Side-chain replacements in a minibinder for a Chloropicon phospholipase/carboxylesterase

Target sequence: MVRSLHEKGVRTAFPSARPIRYTLAGCVESVWFDRLGMEPSSPEQTETVERSVEQIEGLLDELVASGIKASKIAVGGFSMGGGLALQLGLRTKHDLAGVFSMSSYLCDEAKVFEKLEGSSSKGDQRPRFWMAHGADDDFVLPSWGQSTSRKLEELGLDVSWRSYPGLGHSLRSEDELVDLHSFLCTQLQLT

Starting binder, 64 residues: MKKVKVKVRRDEDGNPVPVDMGSDGGNKPYIFFLSDSSSKKKLSDPEIVEIDEDELLDYLDKNF

Predicted structure:
């Protein structure tokens, strides 16, 4: 997939998370945000989320200042990185081409949902969200991702969601990667 | 064979993880991939390496 996109002129960045205290591990780890529990009902550690969003927003600011149009940038990720991508897509000032998220979810009481309530007209200006999940994922349950996708749809966002049979908590699905490639080609207006 | 200079960090097995594939500027499309780094706890400090572009793209296709 990356080779095919690169041949179409697409460039890829793989930002690294900074080390922070990660409560579930009881130590410092390079993670995007802290968690008190894995379940969506666990309280969001909002300050750690916002700090990582600021990190990526800063990288977007630099890229745009260098002459790249925000409408030519897509952001996404897998697992915790997919969760950060959703947060970024809902918070960024930039008009991104699209957001993708694989095997991820947001906490039920994520702060970003409060920011979106009463902003239905703004939903039309946000990018399309593409959400995918392994149907056999027993670490990040597919019902968690589906619940997130439904909440985003109820808030007026353009969201698609699909589960992939036989896929666990992994990117090892040809069908998922083919669909992601198609989404990216469409949103980045590639030929 | 085309060599490119890429800024990378290395994982615990010595595999290169690129920070950025580079940019020509202007109207080029870009993807930010936010990986799950919780299972890759010890990335090295960044370094600039010269690597075969085909080998880098093969690595990225296997890990993306």
């Amino acid at each position: 997939m990356v080779r095919s996109l690169h041949e179409k002129g697409v460039r890829t960045a793989f930002p690294s998370a900074r080390p922070i205290r990660y409560t579930l591990a009881g130590c410092v780890e390079s993670v995007w945000f802290d968690r008190l529990g894995m379940e969506p009902s666990s309280p969001e550690q909002t300050e750690t989320v916002e700090r990582s969003v600021e990190q990526i927003e800063g990288l977007l600011d630099e890229l745009v200042a260098s002459g790249i149009k925000a409408s030519k940038i897509a952001v996404g990720g897998f697992s915790m990185g997919g969760g950060l991508a959703l947060q970024l897509g809902l918070r960024t000032k930039h008009d991104l081409a699209g957001v993708f998220s694989m095997s991820s979810y947001l906490c039920d009481e994520a702060k970003v949902f409060e920011k979106l309530e009463g902003s239905s007209s703004k939903g039309d200006q946000r990018p399309r969200f593409w959400m995918a999940h392994g149907a056999d994922d027993d670490f990040v349950l597919p019902s968690w991702g589906q619940s997130t996708s439904r909440k985003l749809e109820e808030l007026g966002l353009d969201v698609s969601w699909r589960s992939y049979p036989g896929l666990g908590h992994s990117l090892r699905s040809e069908d998922e990667l083919v669909d992601l490639h198609s989404f990216l080609c469409t949103q980045l207006q590639l030929t | 064979m085309k060599k490119v200079k890429v800024k990378v960090r290395r994982d615990e097995d010595g595999n290169p993880v690129p920070v950025d594939m580079g940019s020509d500027g202007g109207n080029k499309p870009y993807i930010f991939f936010l990986s799950d780094s919780s299972s890759k706890k010890k990335l090295s400090d960044p370094e600039i390496v010269e690597i075969d572009e085909d080998e880098l793209l093969d690595y990225l296709d296997k890990n993306f």

The target is a Chloropicon phospholipase/carboxylesterase, possibly one domain of it. The binder's third strand, residues 29 to 34, pairs through its backbone with target residues 11 to 13 and 72 to 78. Its second strand runs beside target Thr12 and Phe14, and its helix lies against target Val2, Arg3 and His6. All structures and binding outcomes here come from computation, and none is measured.

In this binder, replacing tyrosine 30 with alanine and lysine 41 with leucine boosts predicted binding. On the third strand, Ala30 keeps the backbone hydrogen bonds to target Lys72 and Ala74 but gives up the ring's packing on target Arg11, Leu63 and Ile73. Loop residue 41 only grazes target Ser30 in either form, and the second strand rearranges its contacts. The cause of the gain is unclear. This mutant becomes the current lead.

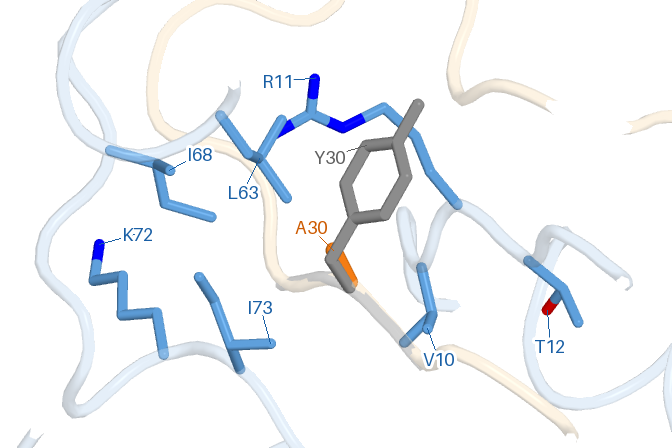
Tyrosine 30 to alanine near target Arg11, Leu63 and Ile73, with the old side chain gray, the new one orange and target residues blue. These views use one predicted model apiece and draw its polar contacts as dashes; some don't hold up in repeat predictions, and the text doesn't count them.

Glutamate 53 to serine is worth a look, because it severely impairs predicted binding. From the binder's helix, Glu53 hydrogen bonds to target His6. Serine may be too short and lacks the charge, but the mutant has no reliable modelled pose to inspect. It is dropped.

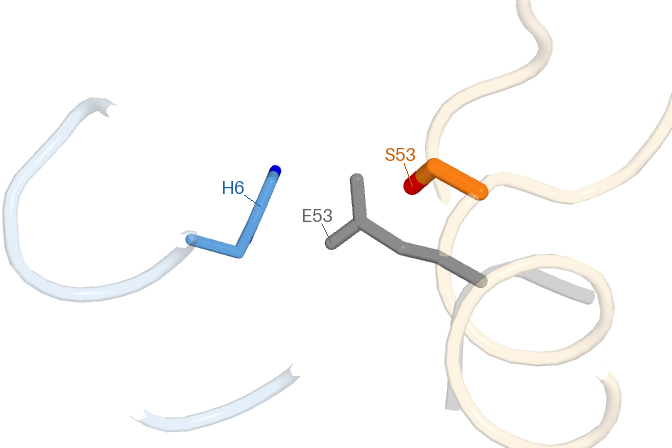
Glutamate 53 to serine, with target His6.

The binder is altered by arginine 9 to histidine and serine 35 to phenylalanine. Its predicted grip is thereby loosened. On the first strand, a hydrogen bond to target Ser16 gives way to simple packing. In the loop after the third strand, Phe35 keeps the backbone bond to target Trp32 and adds contact with target Phe14. Either replacement could be responsible, and neither is kept.

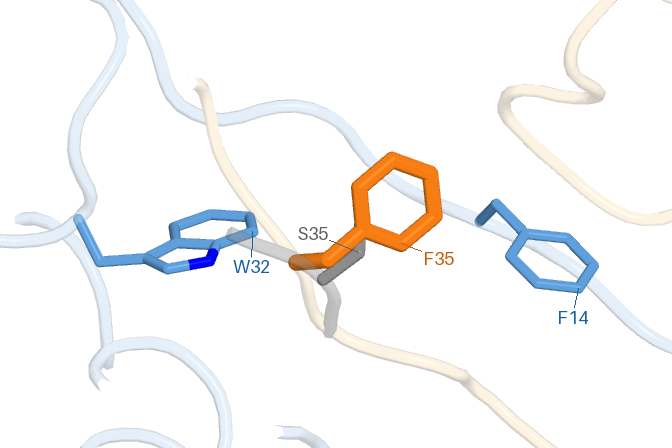
Serine 35 to phenylalanine, with target Phe14 and Trp32.

After glutamate 53 to aspartate, the computed affinity is lower. The charge and the hydrogen bond to target His6 both survive. Taken with the serine result, this suggests that glutamate's length lets it meet the histidine more comfortably. Glu53 stays.

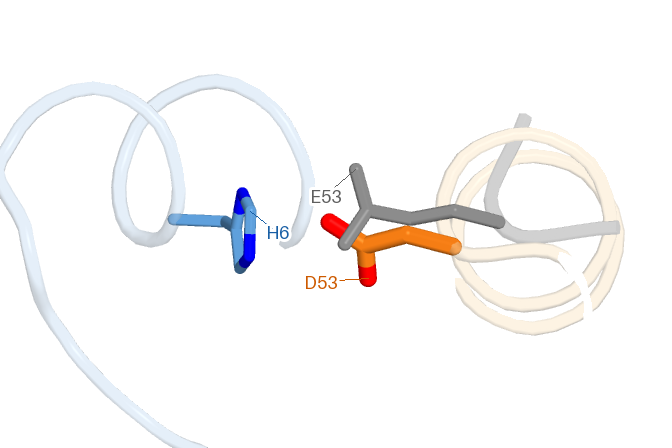
Glutamate 53 to aspartate, with target His6.

Relative to the current lead, asparagine 27 to isoleucine with lysine 62 to threonine is predicted to bind worse. Loop residue Asn27 hydrogen bonds with target Lys69 and Lys72, whereas the nonpolar isoleucine merely brushes target Gly67 and Ile68. Helix position 62 has no lasting contact either way. The lost bonds are a plausible cause, though untested alone, and the pair is discarded.

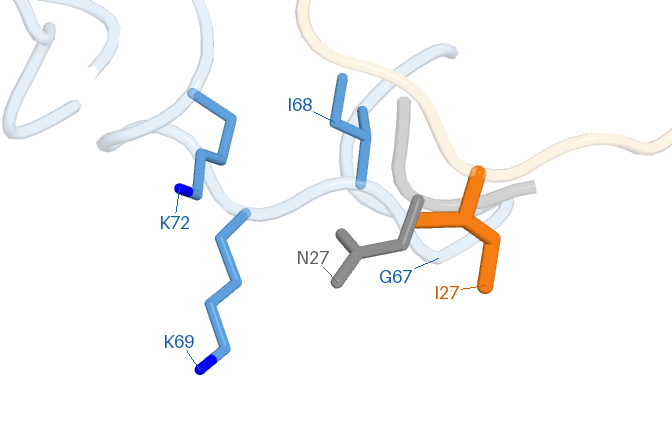
Asparagine 27 to isoleucine near target Gly67, Ile68, Lys69 and Lys72.

In this binder, leucine 60 to isoleucine with phenylalanine 64 to isoleucine reduces predicted binding. Helix residue 60 still touches target Val2 and Phe14, and the terminal residue 64 still touches that same Phe14. The contacts do not explain the loss, although isoleucine is less suited to a helix than leucine. The lead is unchanged.

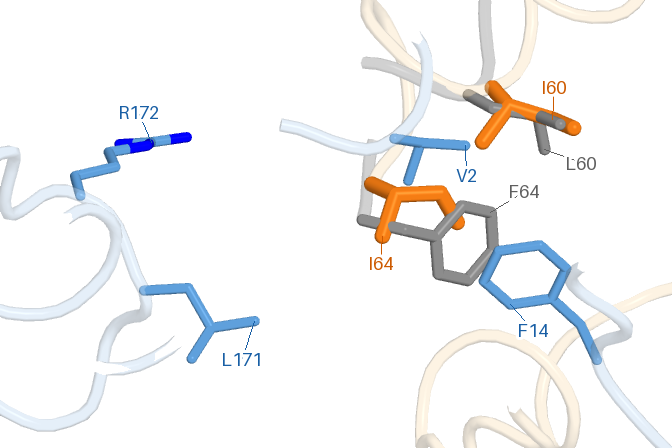
Leucine 60 and phenylalanine 64, each to isoleucine, near target Val2 and Phe14.

Methionine 21 to tryptophan with leucine 41 to glutamine merits a look, because it weakens modelled binding. On the second strand, Met21 lies against target Arg11, Thr12, Ala13 and Leu63. Tryptophan hydrogen bonds to the backbone of target Thr12 but loses Ala13 and Leu63, perhaps because a rigid ring cannot settle where a flexible chain does. Residue 41 remains marginal, and several hydrogen bonds elsewhere disappear. Neither replacement is retained.

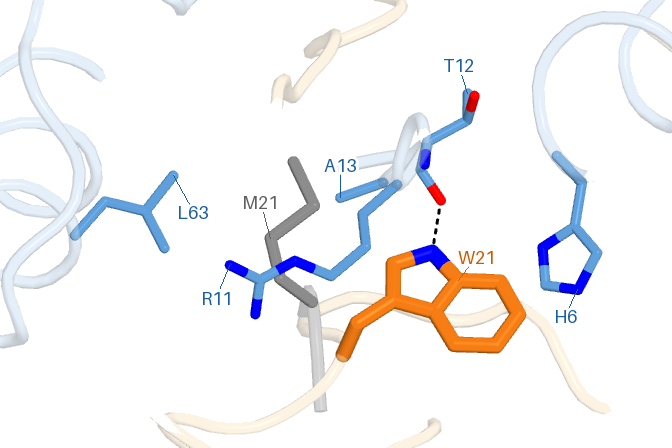
Methionine 21 to tryptophan near target Arg11, Thr12, Ala13 and Leu63.

The binder is altered by aspartate 20 to methionine. Its predicted hold on the target is thereby tightened. The aspartate, on the second strand, hardly reaches target Ala13, while methionine rests on both Ala13 and Arg11. Binder residues 19 and 21 also regain backbone bonds to target Phe14 and Thr12, though binder Pro18 and Arg9 lose hydrogen bonds. A long, uncharged chain seems to cover this surface better than a short acid. This is the new lead.

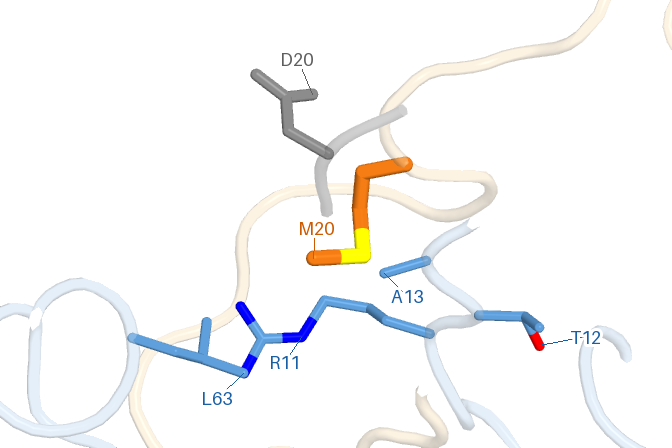
Aspartate 20 to methionine near target Arg11, Thr12 and Ala13.

After arginine 9 to tryptophan, the expected affinity is lower. Arg9 now only skims target Ser16. Tryptophan packs against that serine, but binder Met20 loses target Ala13. As with histidine earlier, a ring here brings no evident benefit, and it may disturb the neighboring strand. Arg9 stays.

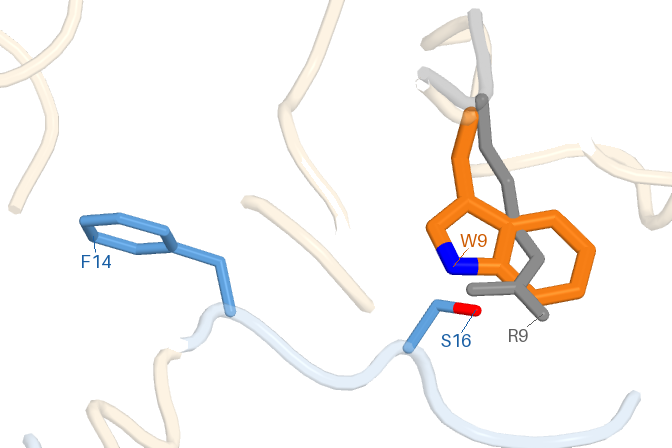
Arginine 9 to tryptophan, with target Phe14 and Ser16.

Against the current lead, the combination of methionine 20 to leucine, aspartate 54 to glutamine and phenylalanine 64 to tryptophan is expected to bind much worse. Leu20 keeps target Ala13 but loses Arg11. On the helix, Gln54 trades a salt bridge with target Arg3 for a neutral hydrogen bond, although binder Asp61 picks up a bridge to that arginine. Trp64 still meets target Phe14, and binder Glu53 loses its bond to target His6. The blame cannot be divided, and all three are dropped.

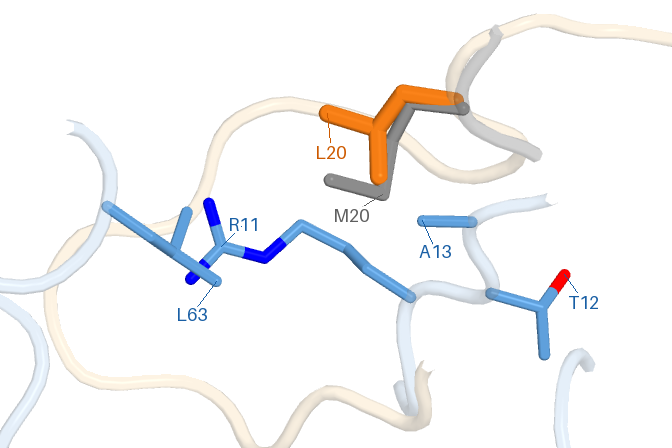
Methionine 20 to leucine near target Arg11 and Ala13.

In this binder, alanine 30 to phenylalanine sharply reduces predicted binding. The backbone pairing holds, and the ring adds target Ala13 and Leu63 to the existing contact with Arg11. However, binder Met20 comes off target Arg11 and binder Asn27 off target Lys72. The ring may displace its neighbors in this setting. The lead keeps Ala30.

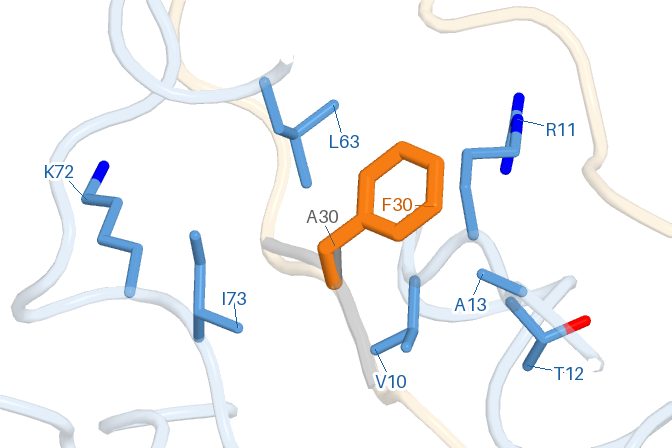
Alanine 30 to phenylalanine near target Arg11, Ala13 and Leu63.

Phenylalanine 33 to threonine is worth a look, because it leaves predicted binding about where it was. This third-strand residue loses target Met1, Thr12 and Phe100, while keeping contact with Phe14 and the backbone bond to Ala13. The backbone may matter more here than the ring. With no gain, Phe33 remains.

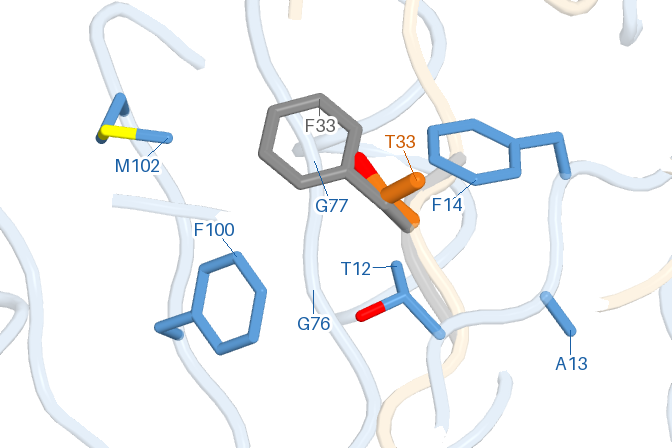
Phenylalanine 33 to threonine near target Thr12, Ala13, Phe14 and Phe100.

The binder is altered by valine 19 to glutamine, proline 29 to asparagine and alanine 30 to tyrosine. Its modelled grip is thereby tightened. On the second strand, Gln19 adds hydrogen bonds to target Ser16. Asn29, which has the backbone NH that proline lacks, extends the third strand's pairing to target Gly9. Tyr30 spreads from target Arg11 onto Leu63, Ile68 and Ile73. Elsewhere, binder Lys7 forms a salt bridge with target Glu62, and binder Met20 shifts from target Arg11 to Leu59. No single replacement can take the credit, and all three enter the lead.

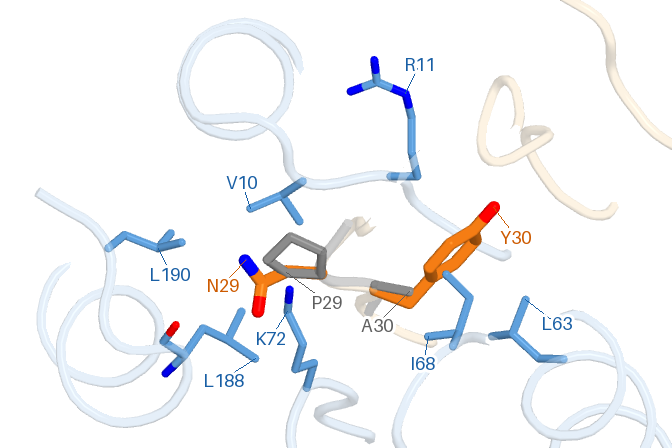
Alanine 30 to tyrosine and proline 29 to asparagine near target Val10, Arg11, Leu63, Ile68 and Lys72.

After tyrosine 30 to valine, the predicted affinity is far lower. Valine keeps the backbone bonds and target Arg11 and Leu63, but misses Ile68 and Ile73. The new contacts of binder Lys7 and Met20 vanish, as does one bond from Gln19. Tyrosine's reach appears valuable in this lead, which retains it. Since alanine served earlier and phenylalanine did not, the preference probably depends on the surrounding residues as well as on size.

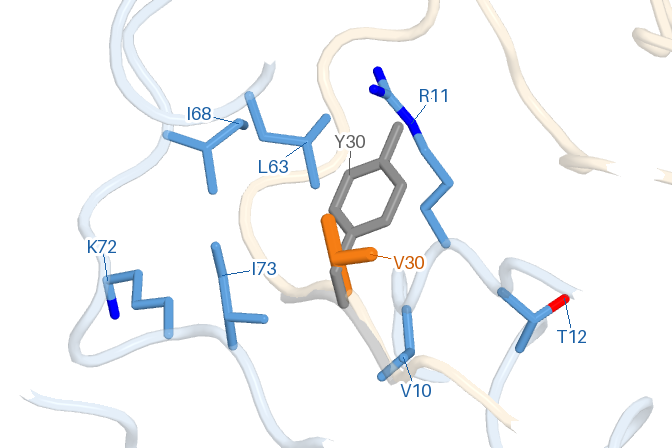
Tyrosine 30 to valine near target Arg11, Leu63, Ile68 and Ile73.

Relative to the current lead, phenylalanine 32 to isoleucine is predicted to bind about the same. From the third strand, both side chains fill a hydrophobic pocket of target Pro15, Ile56, Leu59, Leu60, Leu63, Ile73 and Val75, and isoleucine gives up only Ala13. Nonpolar bulk seems sufficient without aromaticity. Phe32 is left in place.

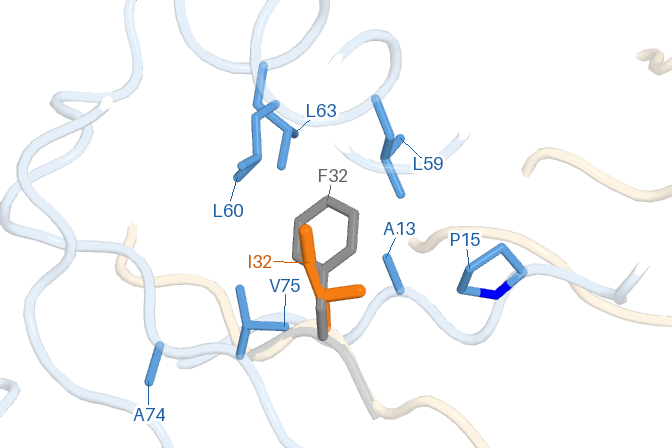
Phenylalanine 32 to isoleucine near target Pro15, Leu59, Leu60, Leu63 and Val75.

In this binder, valine 17 to threonine, aspartate 24 to glutamine and serine 35 to leucine together greatly reduce predicted binding. Second-strand residue 17 loses a faint contact with target Ser16, and neutral Gln24 gives up a loop salt bridge to target Arg11. Leu35 keeps its backbone bond to target Trp32 and adds contact with Phe14, while binder Met21 loses its pairing with target Thr12. The missing charge and the added bulk are both suspects. The mutant is set aside.

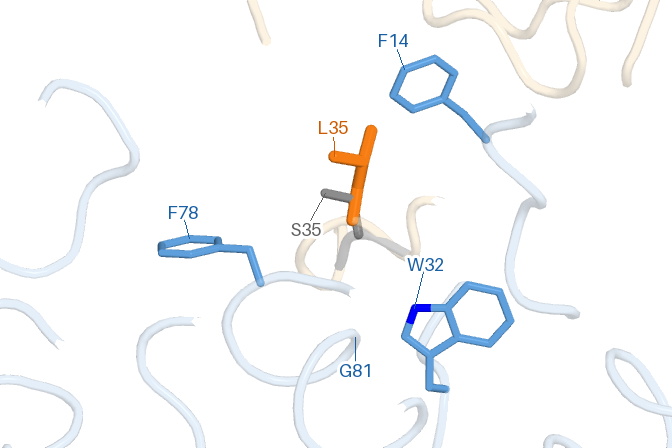
Serine 35 to leucine near target Phe14 and Trp32.

Glycine 22 to valine, aspartate 54 to glutamate and leucine 57 to phenylalanine deserve a look, because together they hardly move predicted binding. Loop residue 22 loses a glancing contact with target Arg11. On the helix, Glu54 preserves the salt bridge to target Arg3 without the backbone bond, and Phe57 adds target Val2 to Arg3 and His6. Binder Met20 and Phe33 each lose some packing, so gains and losses may cancel. The lead stands.

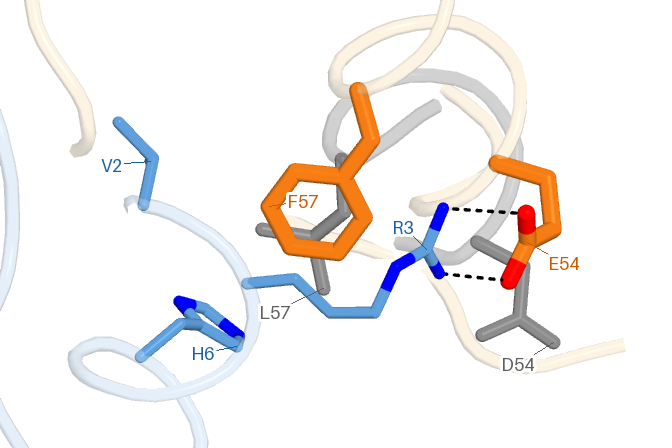
Leucine 57 to phenylalanine and aspartate 54 to glutamate, with target Val2, Arg3 and His6.

The best design overall carries Gln19, Met20, Asn29 and Leu41, with Tyr30 restored. It has a confidently modelled interface and is predicted to bind far better than the starting binder.

Final binder: MKKVKVKVRRDEDGNPVPQMMGSDGGNKNYIFFLSDSSSKLKLSDPEIVEIDEDELLDYLDKNF

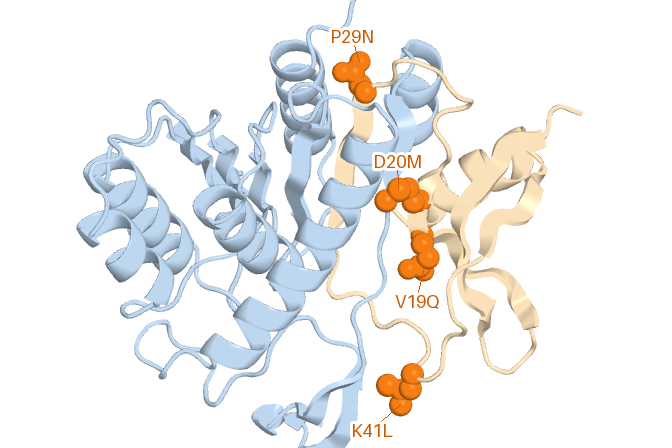
The final complex, with the target pale blue, the binder pale orange and side chains that differ from the start as orange spheres.

For this target, the predictions favor a binder strand at positions 29 to 34 that pairs on both edges and buries nonpolar side chains at 31, 32 and 34. Binder position 32 accepts phenylalanine or isoleucine, and 33 tolerates threonine. Tyrosine at 30 does well alongside Gln19 and Asn29, and flexible methionines suit 20 and 21. On the helix, the favored arrangement has Glu53 facing target His6, acids at 54 and 58 facing target Arg3, and Leu60 with the nearby Phe64 covering target Phe14.

The predictions argue against shortening binder Glu53, placing tryptophan at 9, or using valine or phenylalanine at 30 in the settings tried. Less certainly, since these replacements come only in combinations, they disfavor bulk at 35 and the loss of binder Asp24's charge beside target Arg11.